Target, the ribosomal processing cysteine protease Prp from Clostridiaceae: MINIVFTKKHNCFVSFNINGHAGFSEEGYDVVCSAVSALAYTFANGITEIVGANAEISICDGFLSLDLKNEAVSNIEKCQILMKTMLSGMQNMEINYGDYIKVEIEEVQ

Starting binder, a nanobody (VHH) of 115 residues: QVQLQESGGGLVQAGGSLRLSCAVSGITISDAYMYWYRQAPGKQRELVAIINVKGTTRYADSAKGRFTISRDNTKNTVYLQMDNLKPEDTAVYYCNAINVEGQYWGQGTQVTVSS

Predicted structure:
């Protein structure tokens, strides 16, 4: 199961977290992991290279996160269309591969 | 204020049918992915069905062929038709919505299937 959690703070998306077990390979699991990674990397590049936002990115085995916690509000706002588009893309993945993907939104103060 | 209100749960014998409804206010479901989840006592909440904004659906393996999710955007309501019910379908059923503004949950409705 790949868990994809977007975090909202003050009505803005400020981070996403992608966590999946690198478990035994099932038929179709490797394809889904590759698709999720490609979407996440594309939007992370959009945030860091196209918007130029200061994002904290962590990558390790079965884990990818991006966090805008150190970024200015104006740049966080410029990232919102990218965050919402990524959410939409991940929900489309969820409907096609719902046995492998779960999408959630978490609100924090 | 967003509110999701489930209804249509109750007691039914095995092999029977129920239709759950989720009436939504505060947002329009036309822009939301709509979900049904269920939680049996002592178990984790599990996905039952998804319907996207275009009406494309997906079902958990345990629900395929027996359950049907549908939406009526004019009534701002989502349904779960449950047929050929089994005792293992006994759970609290939750409606869930995700749009680009947030995630929202209903209070749940109890479904009990007796043998």
């Amino acid at each position: 199961m790949i868990n994809i959690v977007f975090t909202k703070k003050h009505n803005c998306f400020v981070s996403f977290n992608i966590n999946g077990h690198a478990g035994f390979s099932e038929e179709g699991y490797d394809v889904v992991c590759s698709a999720v990674s490609a979407l996440a990397y594309t939007f992370a590049n959009g945030i860091t290279e196209i918007v130029g936002a200061n994002a904290e990115i962590s990558i390790c085995d079965g884990f990818l996160s991006l966090d805008l916690k150190n970024e200015a509000v104006s740049n966080i706002e410029k990232c919102q269309i990218l965050m919402k588009t990524m959410l939409s893309g991940m929900q489309n993945m969820e409907i096609n591969y719902g046995d492998y993907i779960k999408v959630e939104i978490e609100e924090v103060q | 204020q967003v509110q999701l209100q489930e209804s249509g749960g109750g007691l039914v014998q095995a092999g029977g049918s129920l239709r759950l409804s989720c009436a939504v206010s505060g947002i329009t479901i036309s822009d939301a992915y709509m979900y049904w989840y269920r939680q049996a006592p002592g178990k984790q909440r599990e996905l039952v069905a998804i319907i996207n904004v275009k009406g494309t659906t997906r079902y958990a393996d345990s629900a395929k062929g027996r359950f049907t999710i549908s939406r009526d955007n004019t009534k701002n309501t989502v349904y779960l038709q449950m047929d050929n019910l089994k005792p293992e379908d006994t759970a609290v059923y939750y409606c869930n919505a995700i749009n680009v503004e947030g995630q929202y949950w209903g209070q749940g409705t109890q479904v009990t299937v007796s043998s």

The site on the target combines helical residues (K84, L87, Q91, N92 and E94 to Y97), a loop (G98, D99) and strand residues (K8, F13 and K102 to I105). The nanobody's CDR1 faces Q91 and E94, its CDR2 lies along E94 to D99, and its CDR3 reaches K8, K84, Q91 and I105. Residues are numbered sequentially along each chain, without an antibody numbering scheme.

All structures and outcomes here are computed predictions, not experimental measurements. Every substitution is in the nanobody, and each mutant is built on and compared with the working design, the best one so far.

## Mutant 1: Y33L+Y35F

In CDR1, Y33 rests against the target's Q91, while Y35 hydrogen-bonds to Q91 and E94. The mutant is predicted to bind much worse, and its placement on the target is uncertain. Leucine removes an aromatic ring, and phenylalanine lacks the hydroxyl for those hydrogen bonds. Either loss could be responsible.

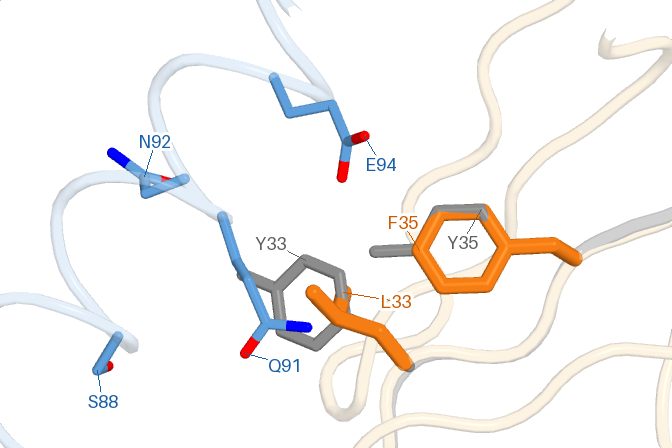
Y33L+Y35F overlaid on the earlier pose near target Q91, N92 and E94, with old side chains gray, new ones orange and target residues blue. The close-ups each come from a single predicted structure, whose polar contacts are dashed; some don't hold up in repeat predictions, and the text doesn't count them.

## Mutant 2: N52S+T56S

Both substitutions are in CDR2, where N52 grazes the target's I95 and T56 lies against it. This pair is predicted to bind better and becomes the working design. S52 now sits against I95, S56 only brushes it, and the nanobody's Y33 gains contact with N92 and I95. Smaller side chains may let the helix settle closer, though neither serine can be credited separately.

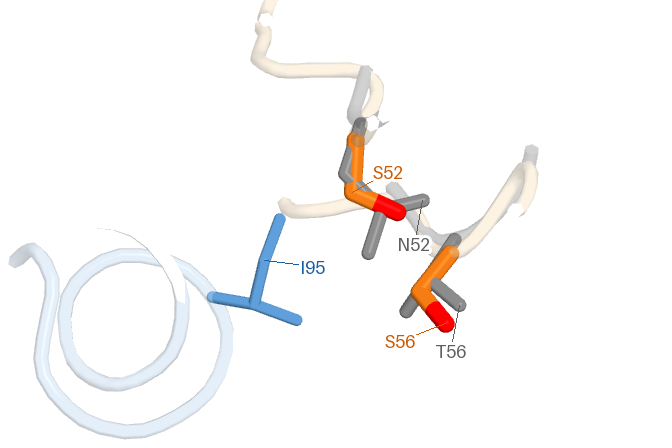
N52S+T56S beside the target's I95.

## Mutant 3: I29F+Y33F

I29 in CDR1 has no consistent contact with the target. Y33 now touches target Q91, N92 and I95 and hydrogen-bonds to the backbone of N92. Predicted to bind better, this mutant takes over as the working design.

F29 also stays off the target, while F33 keeps all three neighbors without the hydrogen bond. In CDR3, V100 gains a backbone hydrogen bond to target K8, Q103 gains contact with I105, and E101 loses a salt bridge with K8. The hydroxyl at 33 seems dispensable, but the gain could come from either substitution.

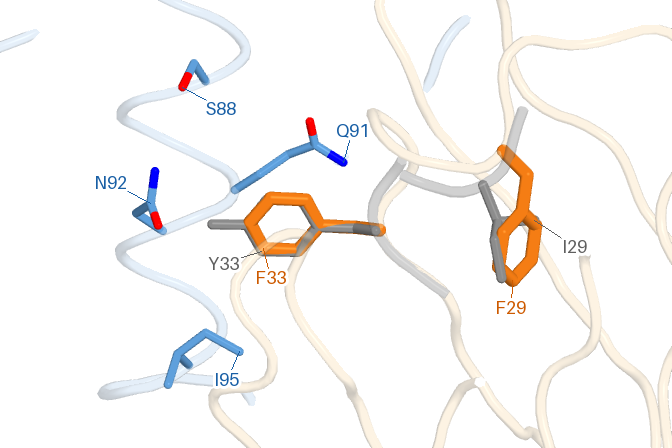
I29F+Y33F, shown with target S88, Q91, N92 and I95.

## Mutant 4: E101Y

E101 in CDR3 hydrogen-bonds through its backbone to the target's K8. With tyrosine here, the nanobody is predicted to bind far worse, and no reliable pose emerges. Any residue could in principle offer that backbone bond, so the cause may be the ring's bulk or the loss of negative charge near target K8 and K84.

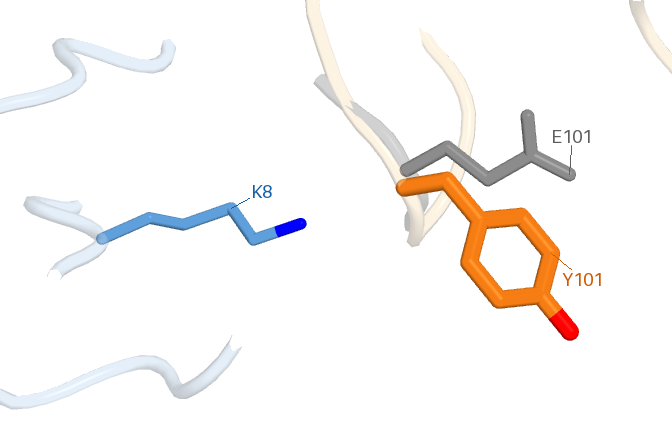
E101Y next to the target's K8.

## Mutant 5: G102Q

G102, also in CDR3, makes only glancing contact with target I105. The mutant is predicted to bind much worse. Q102 hardly touches I105 either, but the nanobody's V100 loses its backbone bond to K8, and E101 picks up a salt bridge with K84. Glycine permits backbone shapes that other residues resist, so adding a side chain may distort the loop.

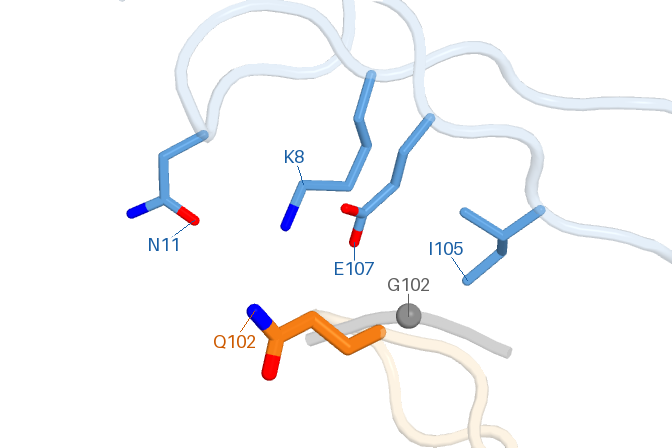
G102Q among target K8, N11, I105 and E107.

## Mutant 6: F33V+I98D

F33 covers the target's Q91, N92 and I95. The nanobody's I98, in CDR3, touches Q91 and I105 and makes a backbone hydrogen bond to Q91. Together, the substitutions are predicted to bind far worse, leaving the complex poorly defined. Valine shrinks one nonpolar contact, and aspartate puts a charge where another would be buried. Both plausibly contribute.

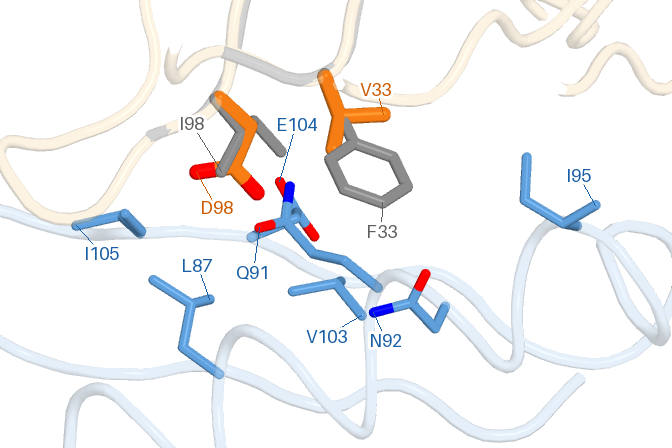
F33V+I98D overlaid on the earlier pose, with target L87, Q91, N92, I95 and I105.

## Mutant 7: F33E+S56F

F33 lies across target Q91, N92 and I95, while S56 in CDR2 skims I95. The result is predicted to bind much worse, with no dependable docking. Glutamate brings negative charge to a partly nonpolar patch near the target's E94, and phenylalanine at 56 may crowd I95. The two effects cannot be separated.

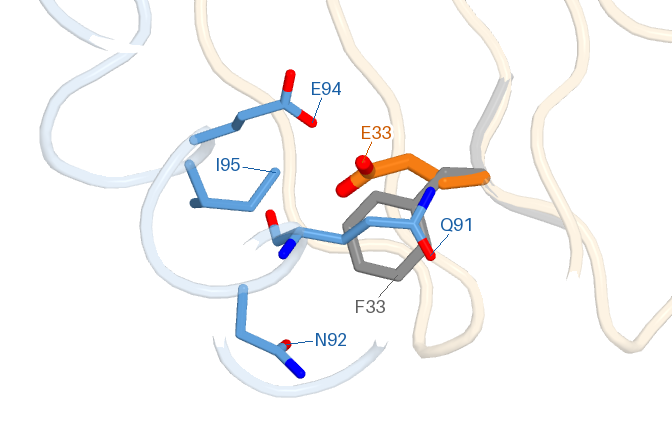
F33E superimposed on the earlier pose near target Q91, N92, E94 and I95.

## Mutant 8: V100Y+G102V

In CDR3, V100 leans on target K84 and bonds through its backbone to K8, while G102 grazes I105. This combination is predicted to bind far worse. Y100 still meets K84 but lacks the bond to K8, and V102 only brushes K8 and I105. The nanobody's E101 now touches K84 and forms a salt bridge with it. As with G102Q, that bridge accompanies a lost backbone bond, suggesting an unfavorable shift of the loop.

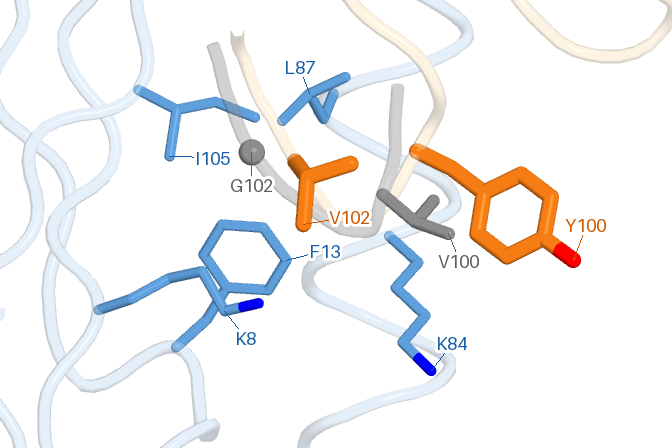
V100Y+G102V with target K8, F13, K84, L87 and I105.

## Mutant 9: Q103R

Q103 in CDR3 lies against the target's I105 and hydrogen-bonds to its backbone. The arginine mutant is predicted to bind much worse, and its position becomes unclear. Arginine is longer and positively charged, and its side chain donates hydrogen bonds rather than accepting them. Any of these differences might spoil the fit against the strand.

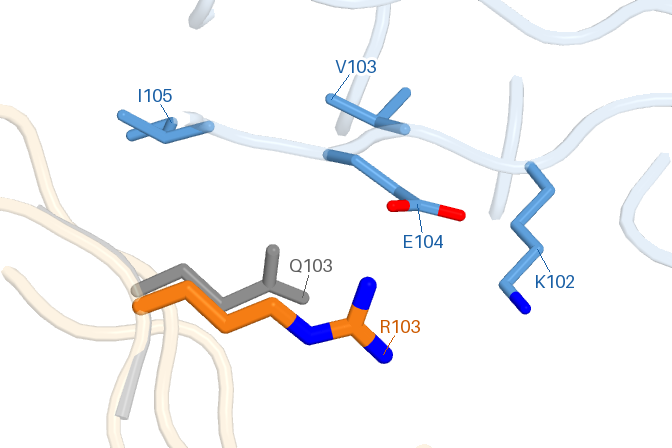
Q103R beside target K102, V103, E104 and I105.

## Mutant 10: R58P

R58 in CDR2 hydrogen-bonds to the backbone of target I95 and N96, lies along I95, Y97 and G98, and forms a salt bridge with D99. With proline in its place, the design is predicted to bind far worse and finds no convincing pose. Proline has neither the reach nor the charge for that network, and it may also disturb the nanobody's own strand.

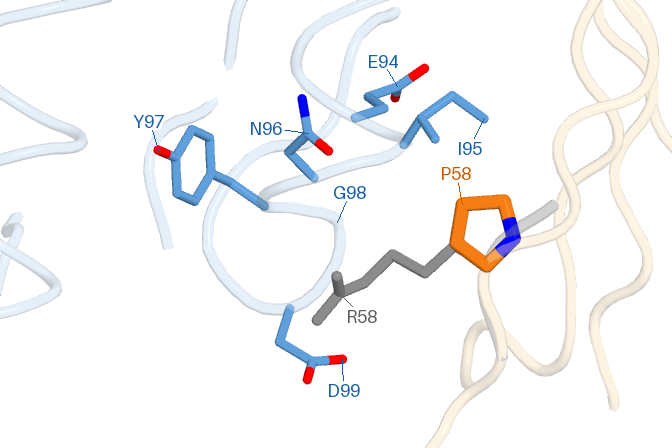
R58P overlaid on the earlier pose, alongside target residues E94 to D99.

## Mutant 11: Y35A+V100D

Y35 hydrogen-bonds to target Q91 and E94, and V100 contacts K84 and, through its backbone, K8. The pair is predicted to bind much worse, without a well-defined complex. Alanine cannot make the tyrosine's bonds, and aspartate replaces a nonpolar side chain. Any attraction between D100 and the target's lysines appears insufficient to compensate.

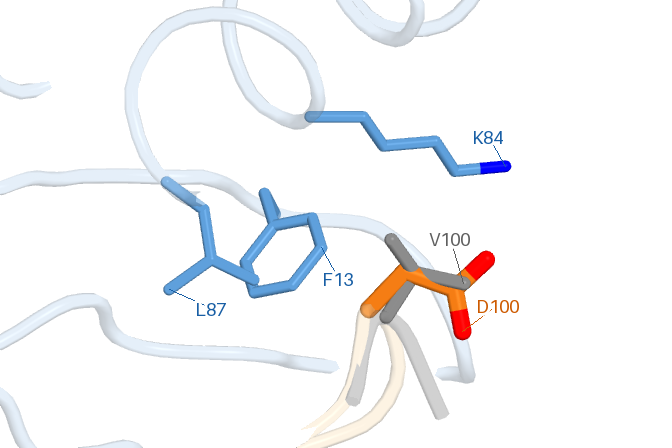
V100D superimposed on the earlier pose near target F13, K84 and L87.

## Mutant 12: F33L

This substitution alone changes the ring that spans target Q91, N92 and I95. It is predicted to bind far worse, and the pose is no longer trustworthy. Leucine is also hydrophobic, so nonpolar character seems not to be enough. Position 33 probably needs a broad, flat ring against the helix.

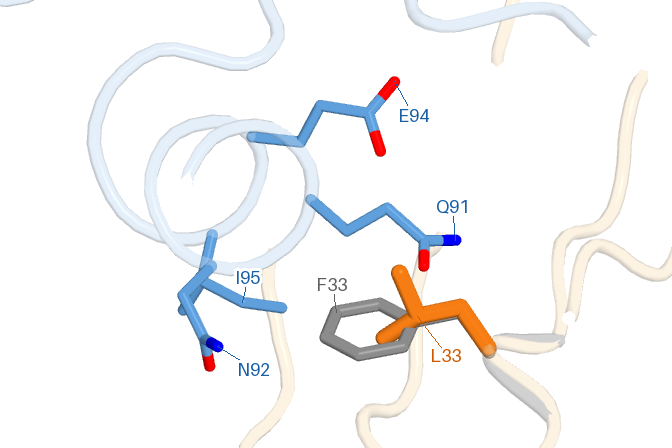
F33L overlaid on the earlier pose with target Q91, N92, E94 and I95.

## Mutant 13: S52D+V100Y

S52 touches target I95, while V100 touches K84 and makes its backbone bond to K8. This mutant is predicted to bind much worse. D52 and Y100 keep the contacts with I95 and K84, but the bond to K8 disappears, as in the earlier mutant carrying V100Y. Tyrosine may be too large here, although placing a charge against I95 could also be costly.

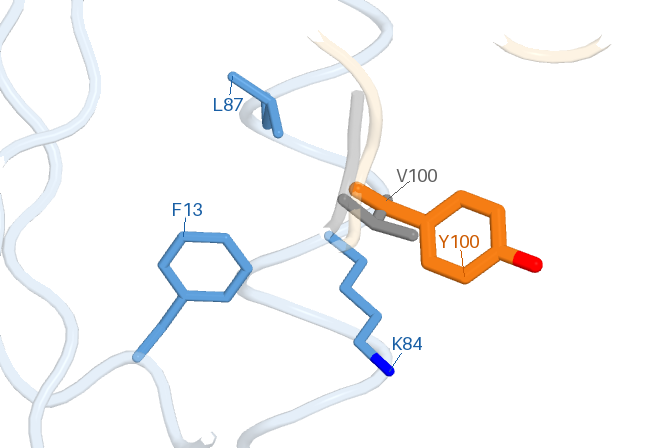
V100Y near target F13, K84 and L87.

## Mutant 14: G102V

G102, with its faint contact to target I105, is now changed to valine alone. The nanobody is again predicted to bind far worse, this time with no settled pose. Since both polar glutamine and nonpolar valine fare badly, the loop probably depends on glycine's small size or backbone freedom.

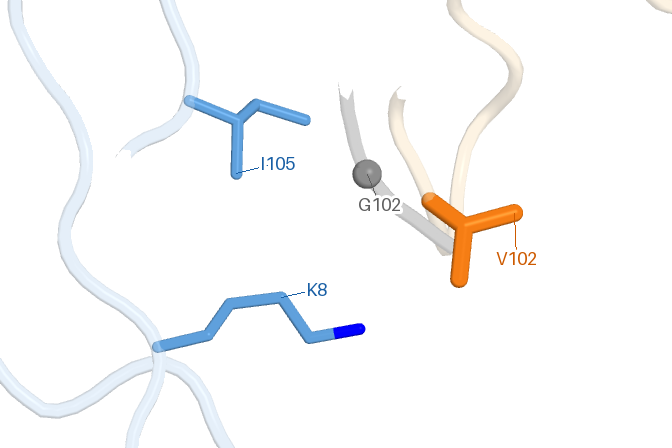
G102V with the target's K8 and I105.

## Mutant 15: Q103D

Q103 touches target I105 and hydrogen-bonds to its backbone. The aspartate mutant is predicted to bind better and becomes the working design. D103 keeps both interactions, so the contacts do not explain the gain. A short carboxylate may accept the backbone hydrogen bond more effectively, which would also fit the poor result with arginine.

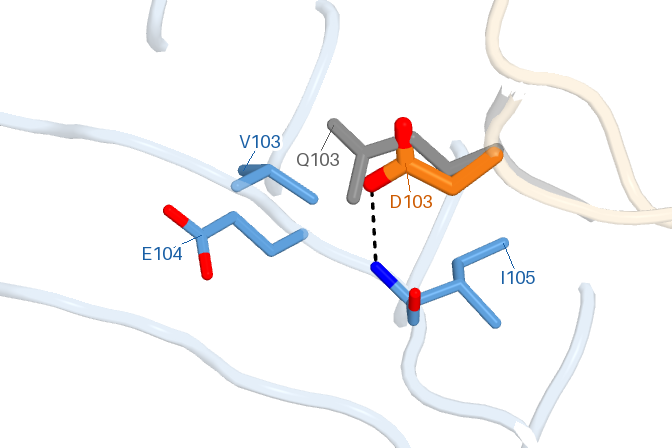
Q103D beside target V103, E104 and I105.

## Mutant 16: Y35N+E101A

Y35 bonds to the target's Q91 and E94, and the backbone of E101 bonds to K8. Changing both gives a design predicted to bind much worse, with an uncertain placement. Asparagine is polar but probably too short to stand in for tyrosine, while alanine removes a negative charge near the target's lysines. Either could account for the drop.

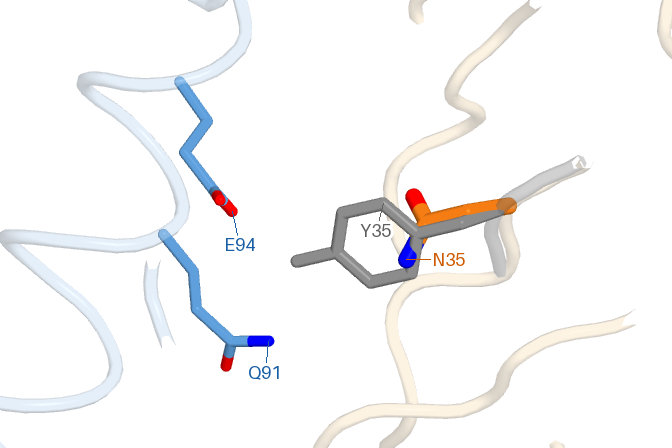
Y35N superimposed on the earlier pose near target Q91 and E94.

## Mutant 17: F33V+T57P

F33 spans target Q91, N92 and I95, and T57 in CDR2 just reaches I95. The mutant is predicted to bind worse. V33 retains only Q91, P57 has no lasting contact, and the nanobody's I98 no longer rests against Q91. The thinner coverage of the helix fits a need for a ring at 33, though proline may add its own cost.

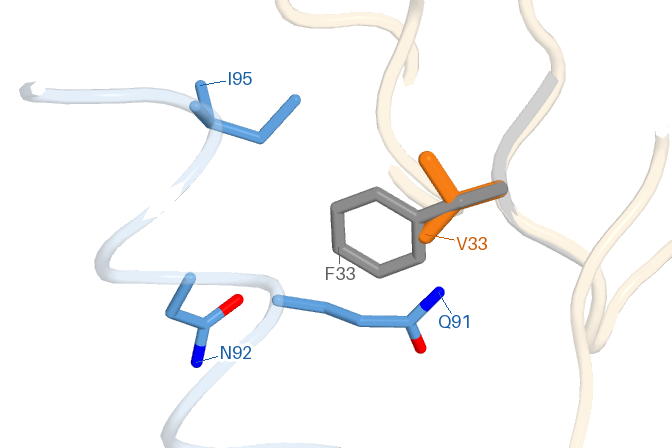
F33V with target Q91, N92 and I95.

## What the target wants

The best design overall is mutant 15, which carries I29F+Y33F+N52S+T56S+Q103D. It is predicted to bind far better than the starting nanobody, and its interface is modelled with confidence.

Final sequence: QVQLQESGGGLVQAGGSLRLSCAVSGITFSDAFMYWYRQAPGKQRELVAIISVKGSTRYADSAKGRFTISRDNTKNTVYLQMDNLKPEDTAVYYCNAINVEGDYWGQGTQVTVSS

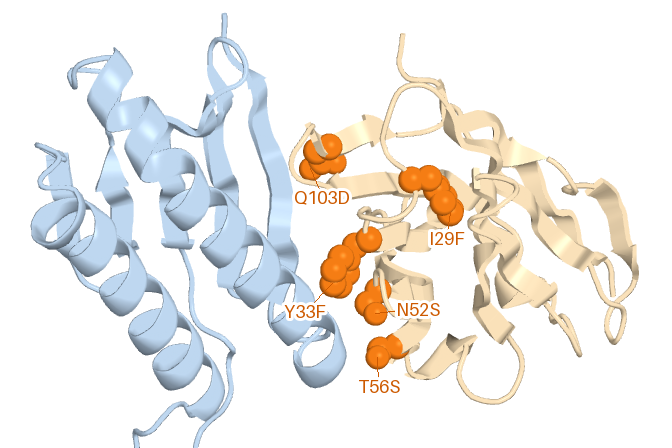
The final complex, with the target pale blue, the nanobody pale orange and the side chains that differ from the start as orange spheres.

Along the target's helix, the predictions favor an aromatic ring at nanobody position 33, covering Q91, N92 and I95. They favor keeping Y35 for its hydrogen bonds to Q91 and E94, although it is never changed alone. Around the target's I95, the preferred design has the nanobody's untested I50 and small serines at 52 and 56. The long, positive R58 ties the end of the helix to target D99.

In CDR3, the predictions favor nonpolar I98 against target Q91 and I105 and compact V100 against K84, both on evidence from paired substitutions. They also favor glutamate at 101, glycine at 102 and a short hydrogen-bond acceptor, aspartate, at 103 facing the backbone of I105. The backbone bonds from nanobody positions 100 and 101 to target K8 appear worth preserving.

The changes to avoid, by these predictions, are a nonaromatic residue at 33, proline at 58, extra bulk at 100 to 102 and arginine at 103. A new salt bridge to the target's K84 does not seem to make up for a disturbed CDR3 backbone.